# A minibinder meets a Streptomyces protein, side chain by side chain

The starting design was a helical minibinder of 89 residues, set against a recombinase zinc beta ribbon domain-containing protein from Streptomyces.

Starting binder: MEEVLRIFRKYKKKVDKASSLDEIEKIAREMKKELEGVKFTVTEESIDEIFRKLGVYNFWGLQHTKAIAREKDDDAGVLDVIFVFYINN

Target: MPEEQAGKRPEAREPLLDQCAVCGLCGEPCRYAHTAPGEPARYYCRSDCQPAVPAAELEARVGRAVMERLCTPAGLARMAAAEQLLRRLGHELPEPVPRSAAHAVRQWDLVLDEASRRSAVRESLLSVALSPSRDRPEAVRLFYAWRRPPVRLFDLE

The predicted pose of the binder on its target:
């Protein structure tokens, strides 16, 4: 019942951290839900080990971490070289390639669509464990399990 | 698919020997002319497959390539973009 929503489009229904966010206390996957129609969504521990976490804030923190993970100085230099050659060949990029991790974080917020954000998460992150902060129960600590630096981003085997 | 990959690898070897951006640009234009004789349909799935088979591990290159493919009905142009990310991998 919770997963069958009121007739929404398929691609709009999958939460960013579905199957990725886990409760750091019990280890179970978190549930994504709206408290009520029109209210912001949250990620819930299925066993109520900790308070639910606002989805927008969690997803923004994870997005920043993912963007920082995907930007190395060598990778950024290669992207800049690629952009220069594309322009000489007469191709306009819809958006500039990122020049820094900070630039990539801005693109997460302003440019990337939901599918691109999910792709970035799935390529870089195995899971993120949510744990309550000892000092502020409403705060959440995040423990990332990153995929290895890719020899292959798309593993077929 | 296999003919596109063969051509990309052939021209990548030429790029590896080039010593200037002007030379690389000329090589890319030669590659584009050779690809004119190859029938190939560009889709998001075939873009993914080309990146994978060439070992291009670049989230930003993949996203930019797909964005161009969505905005333009220009398969040859998309192949140019893929090649540029391949040689700068």
């Amino acid at each position: 019942m919770p997963e069958e929503q009121a007739g929404k489009r398929p691609e709009a229904r999958e939460p960013l951290l579905d199957q990725c966010a886990v409760c750091g206390l019990c280890g179970e996957p978190c549930r994504y839900a709206h408290t009520a129609p029109g209210e912001p969504a949250r990620y819930y521990c299925r066993s109520d080990c900790q308070p639910a976490v606002p989805a927008a804030e969690l997803e923004a923190r994870v997005g920043r971490a993912v963007m920082e993970r995907l930007c190395t100085p060598a990778g950024l230099a290669r992207m800049a070289a690629a952009e220069q050659l594309l322009r000489r060949l007469g191709h306009e990029l819809p958006e500039p390639v990122p020049r820094s991790a900070a630039h990539a974080v801005r693109q997460w917020d302003l440019v990337l669509d939901e599918a691109s954000r999910r792709s970035a998460v799935r390529e870089s992150l195995l899971s993120v464990a949510l744990s309550p902060s000892r000092d502020r129960p409403e705060a959440v600590r995040l423990f990332y399990a990153w995929r290895r630096p890719p020899v292959r981003l798309f593993d077929l085997e | 698919m296999e003919e596109v990959l063969r051509i990309f690898r052939k021209y990548k070897k030429k790029v590896d020997k080039a010593s200037s951006l002007d030379e690389i640009e000329k090589i890319a234009r030669e590659m584009k002319k050779e690809l004119e004789g190859v029938k190939f349909t560009v889709t998001e799935e075939s873009i993914d497959e080309i990146f994978r088979k060439l070992g291009v591990y670049n989230f930003w290159g993949l996203q930019h390539t797909k964005a161009i493919a969505r905005e333009k009905d220009d398969d040859a142009g998309v192949l140019d973009v893929i090649f540029v990310f391949y040689i700068n991998n």

Every structure and binding outcome here was predicted by computer, not measured.

Binder helix 2 lay against the target helix carrying L85, R88 and L89, with binder D22 and E25 forming salt bridges to the arginine. Helix 5 met the same target helix through V81, V84, F85 and N88. Helix 4 set F59 and W60 among mostly nonpolar target residues, including M67, L70, M79 and L112, then ran along the target loop from L93 to V97.

Each mutant was built on the best design so far, called the baseline, and compared with it.

## Helix 2 and the target's R88

The I24→T + E25→D + V81→L mutant was predicted to bind about as strongly as the baseline. On helix 2, the shorter D25 still formed a salt bridge with target R88, while T24 only grazed target L85, where isoleucine had rested. On helix 5, L81 met target L86 and H91 just as valine had. Here, as with any tie or loss, the substitutions were dropped.

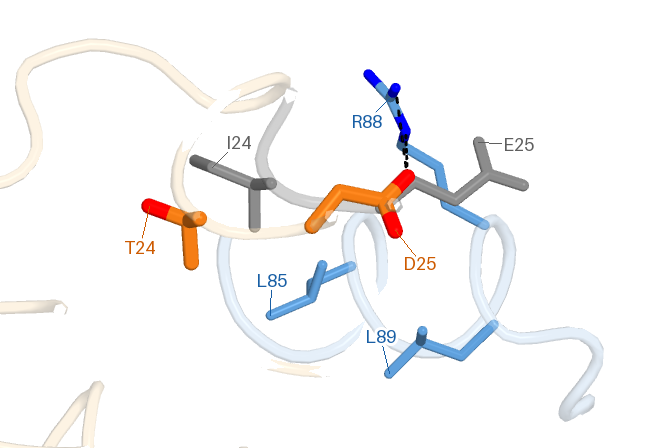
E25→D and I24→T near target L85, R88 and L89, with old side chains in gray, new ones in orange and target residues in blue. Here and below, any dashes link polar atoms that lie close in one sampled model; the text counts only contacts that most of the models share.

R29→K performed on par with the baseline in the prediction. Lysine kept the positive charge and the contact with target L89 but lost arginine's hydrogen bond to the backbone of target R88. That bond apparently contributed little.

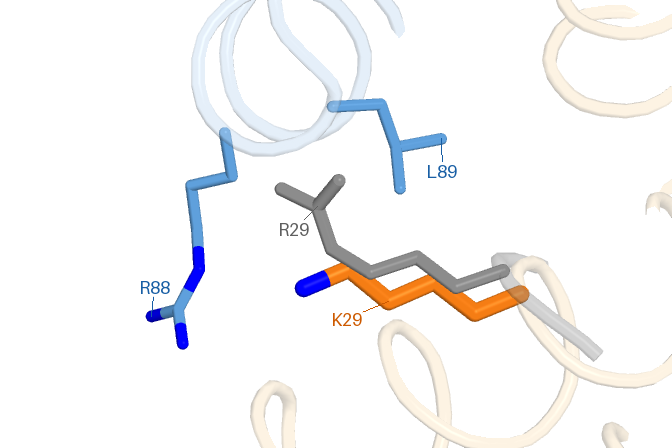
R29→K beside target R88 and L89.

## The entrance to helix 4

In the R52→L + N58→L + L62→F mutant, the modelled interaction was weakened. Position 52, on helix 3, had no lasting contact in either form. L58, in the loop before helix 4, settled against target M79, which asparagine had only brushed, while F62 lost leucine's faint touch on target E123. Nearby, binder Y57 picked up target E123, and binder W60 traded target C71 for Q107. These mixed changes offered no clear explanation.

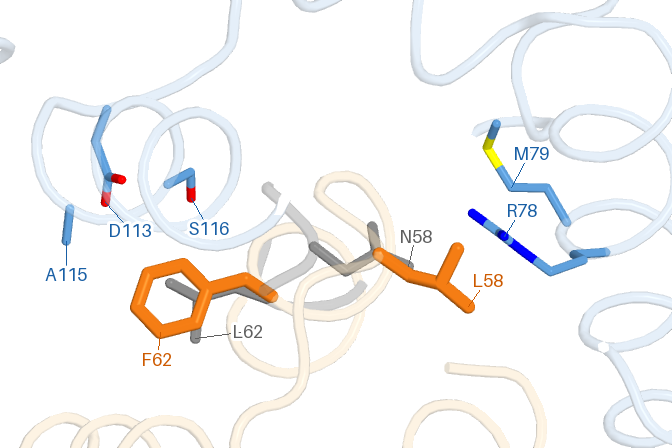
N58→L and L62→F near target R78, M79, D113, A115 and S116, with the old binder laid onto the new pose.

## Helix 5 and its surroundings

For A67→S + D80→P + N88→M, the computed effect was negligible. S67, on helix 4, sat more snugly against target P94. On helix 5, P80 stayed against target H91 but lost aspartate's hydrogen bond to it, and M88 added target L85 to the existing contacts with A81 and A82. Small gains and losses may have cancelled.

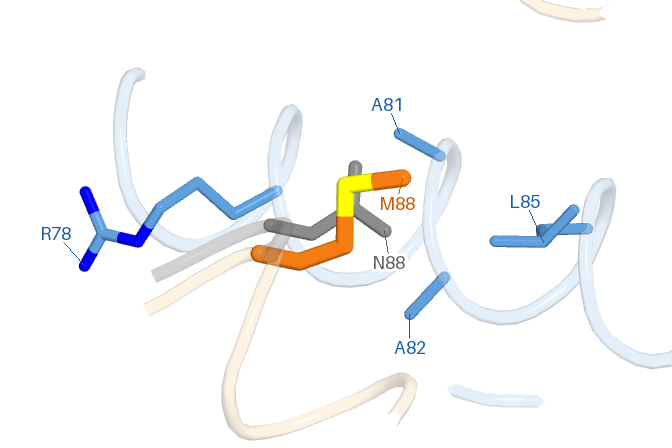
N88→M among target R78, A81, A82 and L85.

K32→M + G77→A + N88→Q left the binder no more or less sticky in the model. Position 32, on helix 2, stayed out of steady contact, and A77, on helix 5, skimmed target H91 as glycine had. Q88 offered asparagine's amide on a longer stalk and met the same target alanines, A81 and A82.

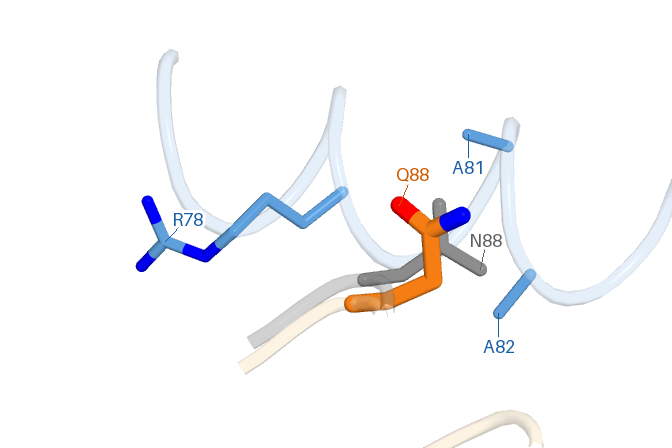
N88→Q beside target R78, A81 and A82.

Introducing I87→V had no real effect on predicted binding. Both side chains only brushed target L85 from helix 5, so trimming away a carbon probably removed little useful surface.

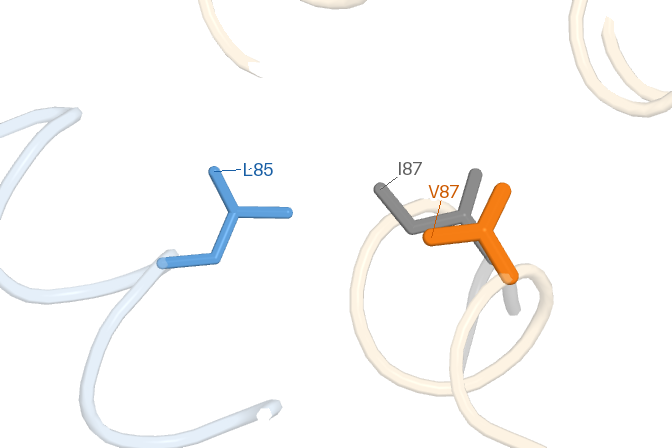
I87→V next to target L85.

## Along the target's H91 to P98 loop

The model suggested that Y57→K + H64→E + N88→L bound about as strongly as the baseline. On helix 4, H64 had leaned on target L93 and V97 and hydrogen-bonded to the backbone of E95, whereas E64 merely rested against E95. K57, in the preceding loop, came just within reach of target R78 and E123.

L88 kept the alanine contacts, reached target L153 and hydrogen-bonded through its own backbone to target R78. Binder I24 and W60 also gained contacts, with target F154 and L70 respectively. These additions may have offset the losses at position 64.

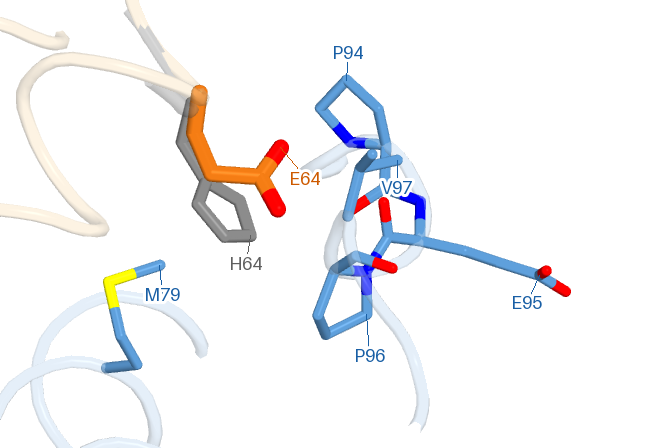
H64→E near target M79 and P94 to V97, with the old binder laid onto the new pose.

H64→V + G77→Y + N88→D was also computed to perform on par with the baseline. V64 touched target L93 and P94 without histidine's hydrogen bond, and D88 gave up the target alanines for a glancing contact with R78. Binder V81 lost target H91, and binder F85 lost target L86. In possible compensation, Y77 lay against target H91 and hydrogen-bonded to the backbone of E92.

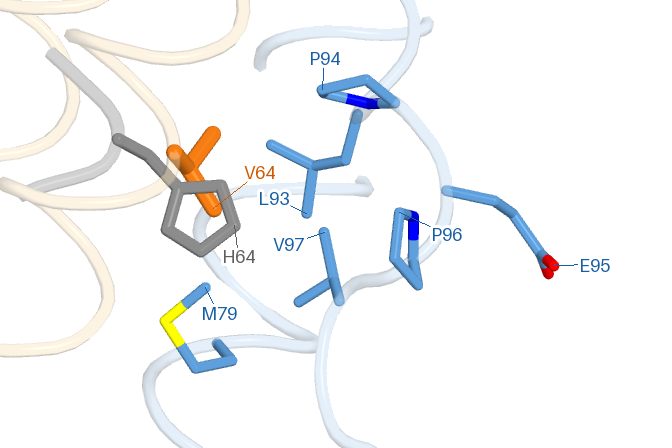
H64→V beside target M79 and L93 to V97.

With E71→R, the predicted interaction was preserved. Both side chains leaned on target P94 from helix 4. Since reversing the charge made little difference, the contact probably relied on the hydrocarbon stem that glutamate and arginine share.

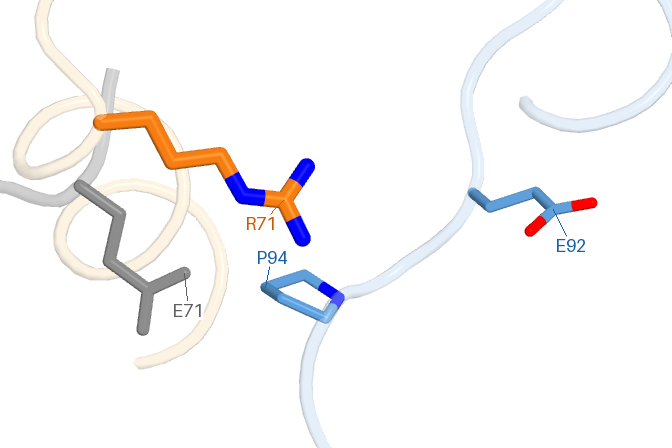
E71→R near target E92 and P94.

For H64→Y + I68→Y + N88→F, the computed verdict was favorable, and this mutant became the baseline. Y64 spread along target L93, E95, P96, V97 and P98, hydrogen-bonding to the backbone of P96 and to Q107. Y68 kept isoleucine's contact with target P94, added H91 and E92, and hydrogen-bonded to H91. Tyrosine plausibly suited this proline-rich loop because it pairs a broad ring with a polar tip.

F88 added target L85 and a hydrogen bond from its own backbone to target R78, while binder I24 and V81 lost their contacts with target L85 and H91, respectively. The substitutions arrived together, so none could be credited alone.

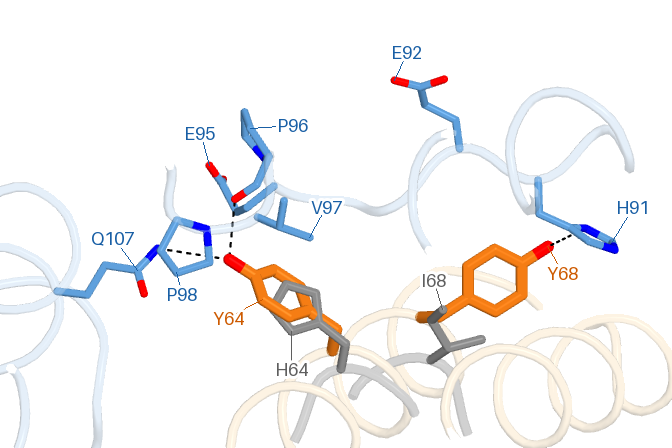
H64→Y and I68→Y with target H91, E92, E95 to P98 and Q107.

## The middle of helix 4

R29→Y + W60→V + G77→Y made the binder less sticky in the model. W60 had reached target M67, C71, M79, P98 and A104 and hydrogen-bonded to the backbone of L70. The much smaller valine met only target M79, P98 and Q107. Binder F59 also traded target L112 for E123, and binder Y64 lost target P98.

Y29 kept target L89 without arginine's hydrogen bond, and Y77 rested on target H91. Losing that bond had been harmless before, and Y77 had appeared in a neutral mutant, which made the missing tryptophan the likeliest cause.

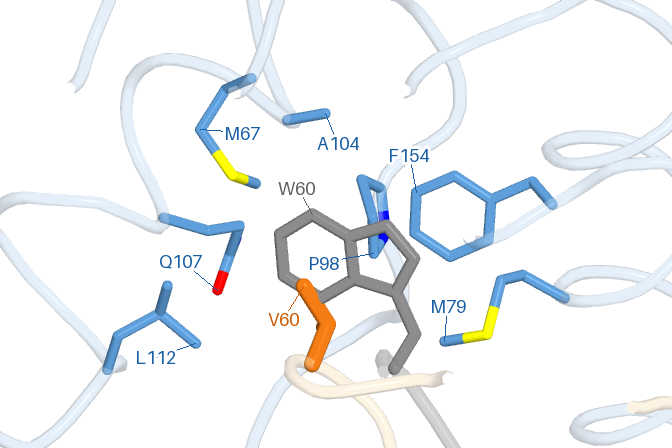
W60→V among target M67, M79, P98, A104, Q107, L112 and F154.

Introducing Q63→F greatly improved predicted binding, and it was carried into the baseline. Glutamine had made a hydrogen bond to target S116. Phenylalanine gave up that bond and laid its ring against target V111, L112 and S116.

As the only substitution, it could take the credit. Burying the target's valine and leucine was probably worth much more than a hydrogen bond that water could also supply.

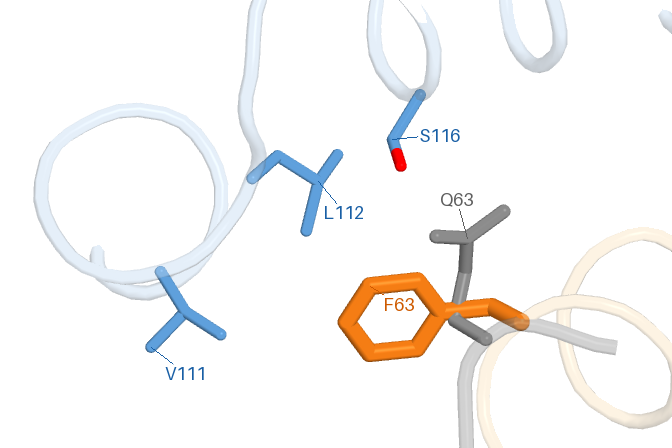
Q63→F beside target V111, L112 and S116.

The W60→P + F63→D + I87→V mutant was predicted to bind far less strongly than the baseline. Of tryptophan's target partners, P60 kept only M79. D63 put a charge beside the nonpolar target V111 and L112 and scarcely reached them, and binder F59 lost target S119. V87 drifted out of contact, but that substitution had been neutral alone. The damage most likely came from removing both rings, perhaps compounded by proline straining the helix.

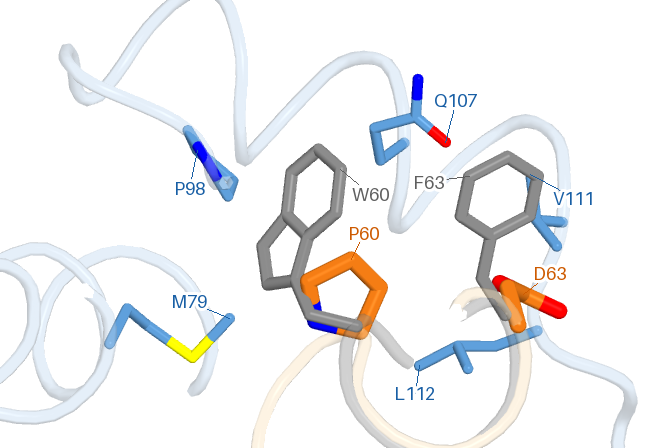
W60→P and F63→D near target M79, P98, Q107, V111 and L112, with the old binder laid onto the new pose.

## Across helices 2, 4 and 5

E25→W + R29→V + Y64→M performed worse than the baseline in the prediction. W25 covered target L85, R88 and L89 but could not form the salt bridge, and V29 lost arginine's hydrogen bond and most of its contact with target L89. Nearby, binder L21 slipped off target L85 and R88.

M64 met only target L93, P94 and E95, without tyrosine's hydrogen bonds, and binder W60 lost its bond to target L70 while gaining contact with Q107. Either helix 2 or helix 4 could have been responsible.

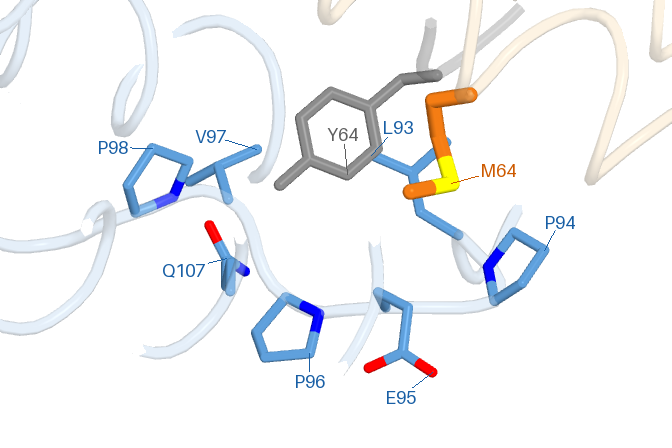
Y64→M beside target L93 to P98 and Q107.

In N58→R + F59→L + V84→M, the computed interaction was weakened. F59 had spanned target L70, L112, S116, S119 and A120, of which leucine kept only S116 and A120. R58 stayed at the fringe, and M84 retained valine's target partners, A82, L85 and L86. The lost ring was a plausible cause, although helix 2 contacts also shifted, with binder L21 and A28 losing target R88 and L89, respectively.

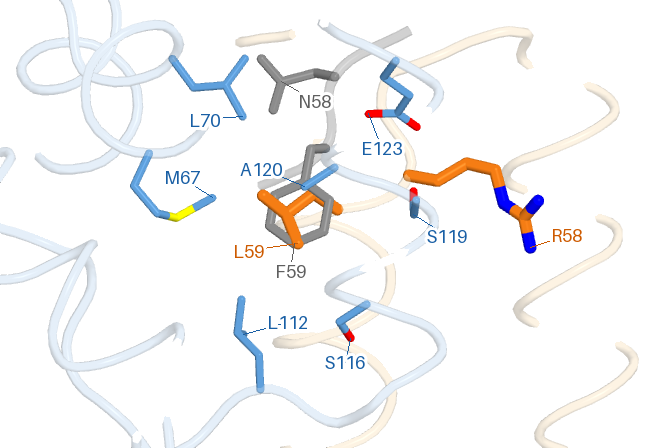
F59→L and N58→R with target M67, L70, L112, S116, S119, A120 and E123.

For L21→D + Y64→R + N89→E, the predicted effect was strongly detrimental. On helix 2, L21 had nestled against target Q84, L85 and R88, whereas aspartate hardly reached R88 despite its opposite charge. R64 fell back to the contacts of the original histidine, and binder W60 lost its hydrogen bond to target L70. At the binder's C terminus, E89 bonded through its backbone to target R152, apparently too little to make up for the lost packing.

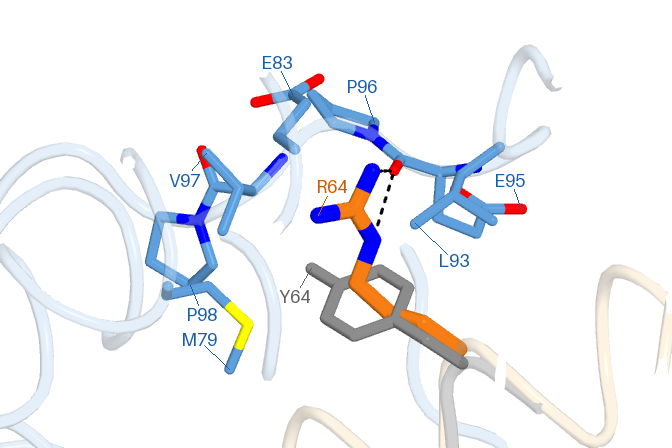
Y64→R near target M79, E83, L93 and E95 to P98.

L21→T + Y57→E + V84→K left the binder far less sticky in the model. T21 made no lasting contact, while E57 touched target P150 as tyrosine had. K84 exchanged target A82 for L89, placing a positive charge among leucines and near target R88. Binder E25 no longer lay against that arginine, binder R29 lost its hydrogen bond, and binder A28 left target L89. Polar side chains at 21 and 84 probably suited this greasy helix face poorly, though neither was tested alone.

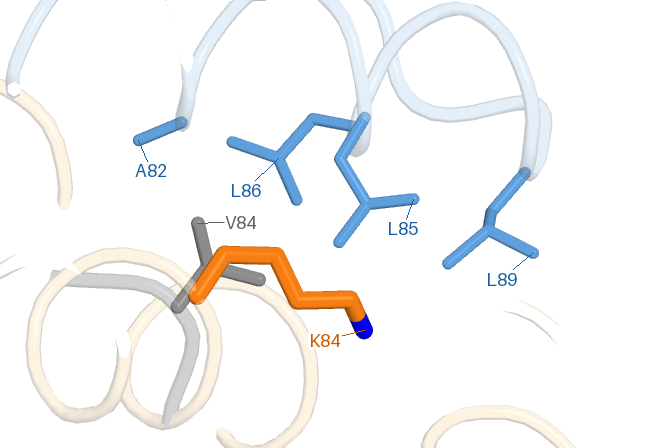
V84→K among target A82, L85, L86 and L89.

## The whole interface

The best design overall carried Q63→F + H64→Y + I68→Y + N88→F. It was predicted to bind far better than the starting design, and its interface was modelled with confidence.

Final binder: MEEVLRIFRKYKKKVDKASSLDEIEKIAREMKKELEGVKFTVTEESIDEIFRKLGVYNFWGLFYTKAYAREKDDDAGVLDVIFVFYIFN

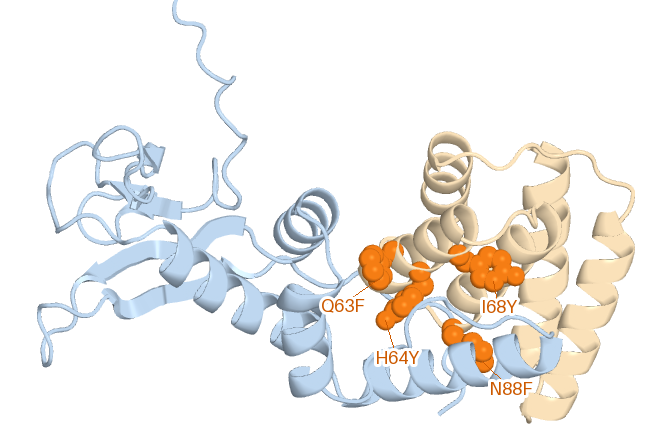
The final complex, with the target in pale blue, the binder in pale orange and the side chains that differ from the start as orange spheres.

## What this target wants from a binder

The predictions favored an aromatic face on binder helix 4. The clearest case was phenylalanine at 63, against target V111 and L112. Combined substitutions also supported phenylalanine at 59, tryptophan at 60 near target M67 and M79, and tyrosines at 64 and 68 to cover the target loop and hydrogen-bond with it.

Against the target helix bearing L85, the predictions favored nonpolar side chains at binder positions 21 and 84, and possibly an acid at 25 to pair with target R88. Binder position 88 accepted varied chemistry, with phenylalanine part of a winning combination. Positions 29, 71 and 87 each tolerated a lone substitution without predicted gain.

The changes to avoid were those found in the mutants predicted to be weaker: replacing the rings of helix 4 with smaller or more flexible side chains, and putting polar or charged residues at binder positions 21, 63 and 84, where the target offered mostly nonpolar surface.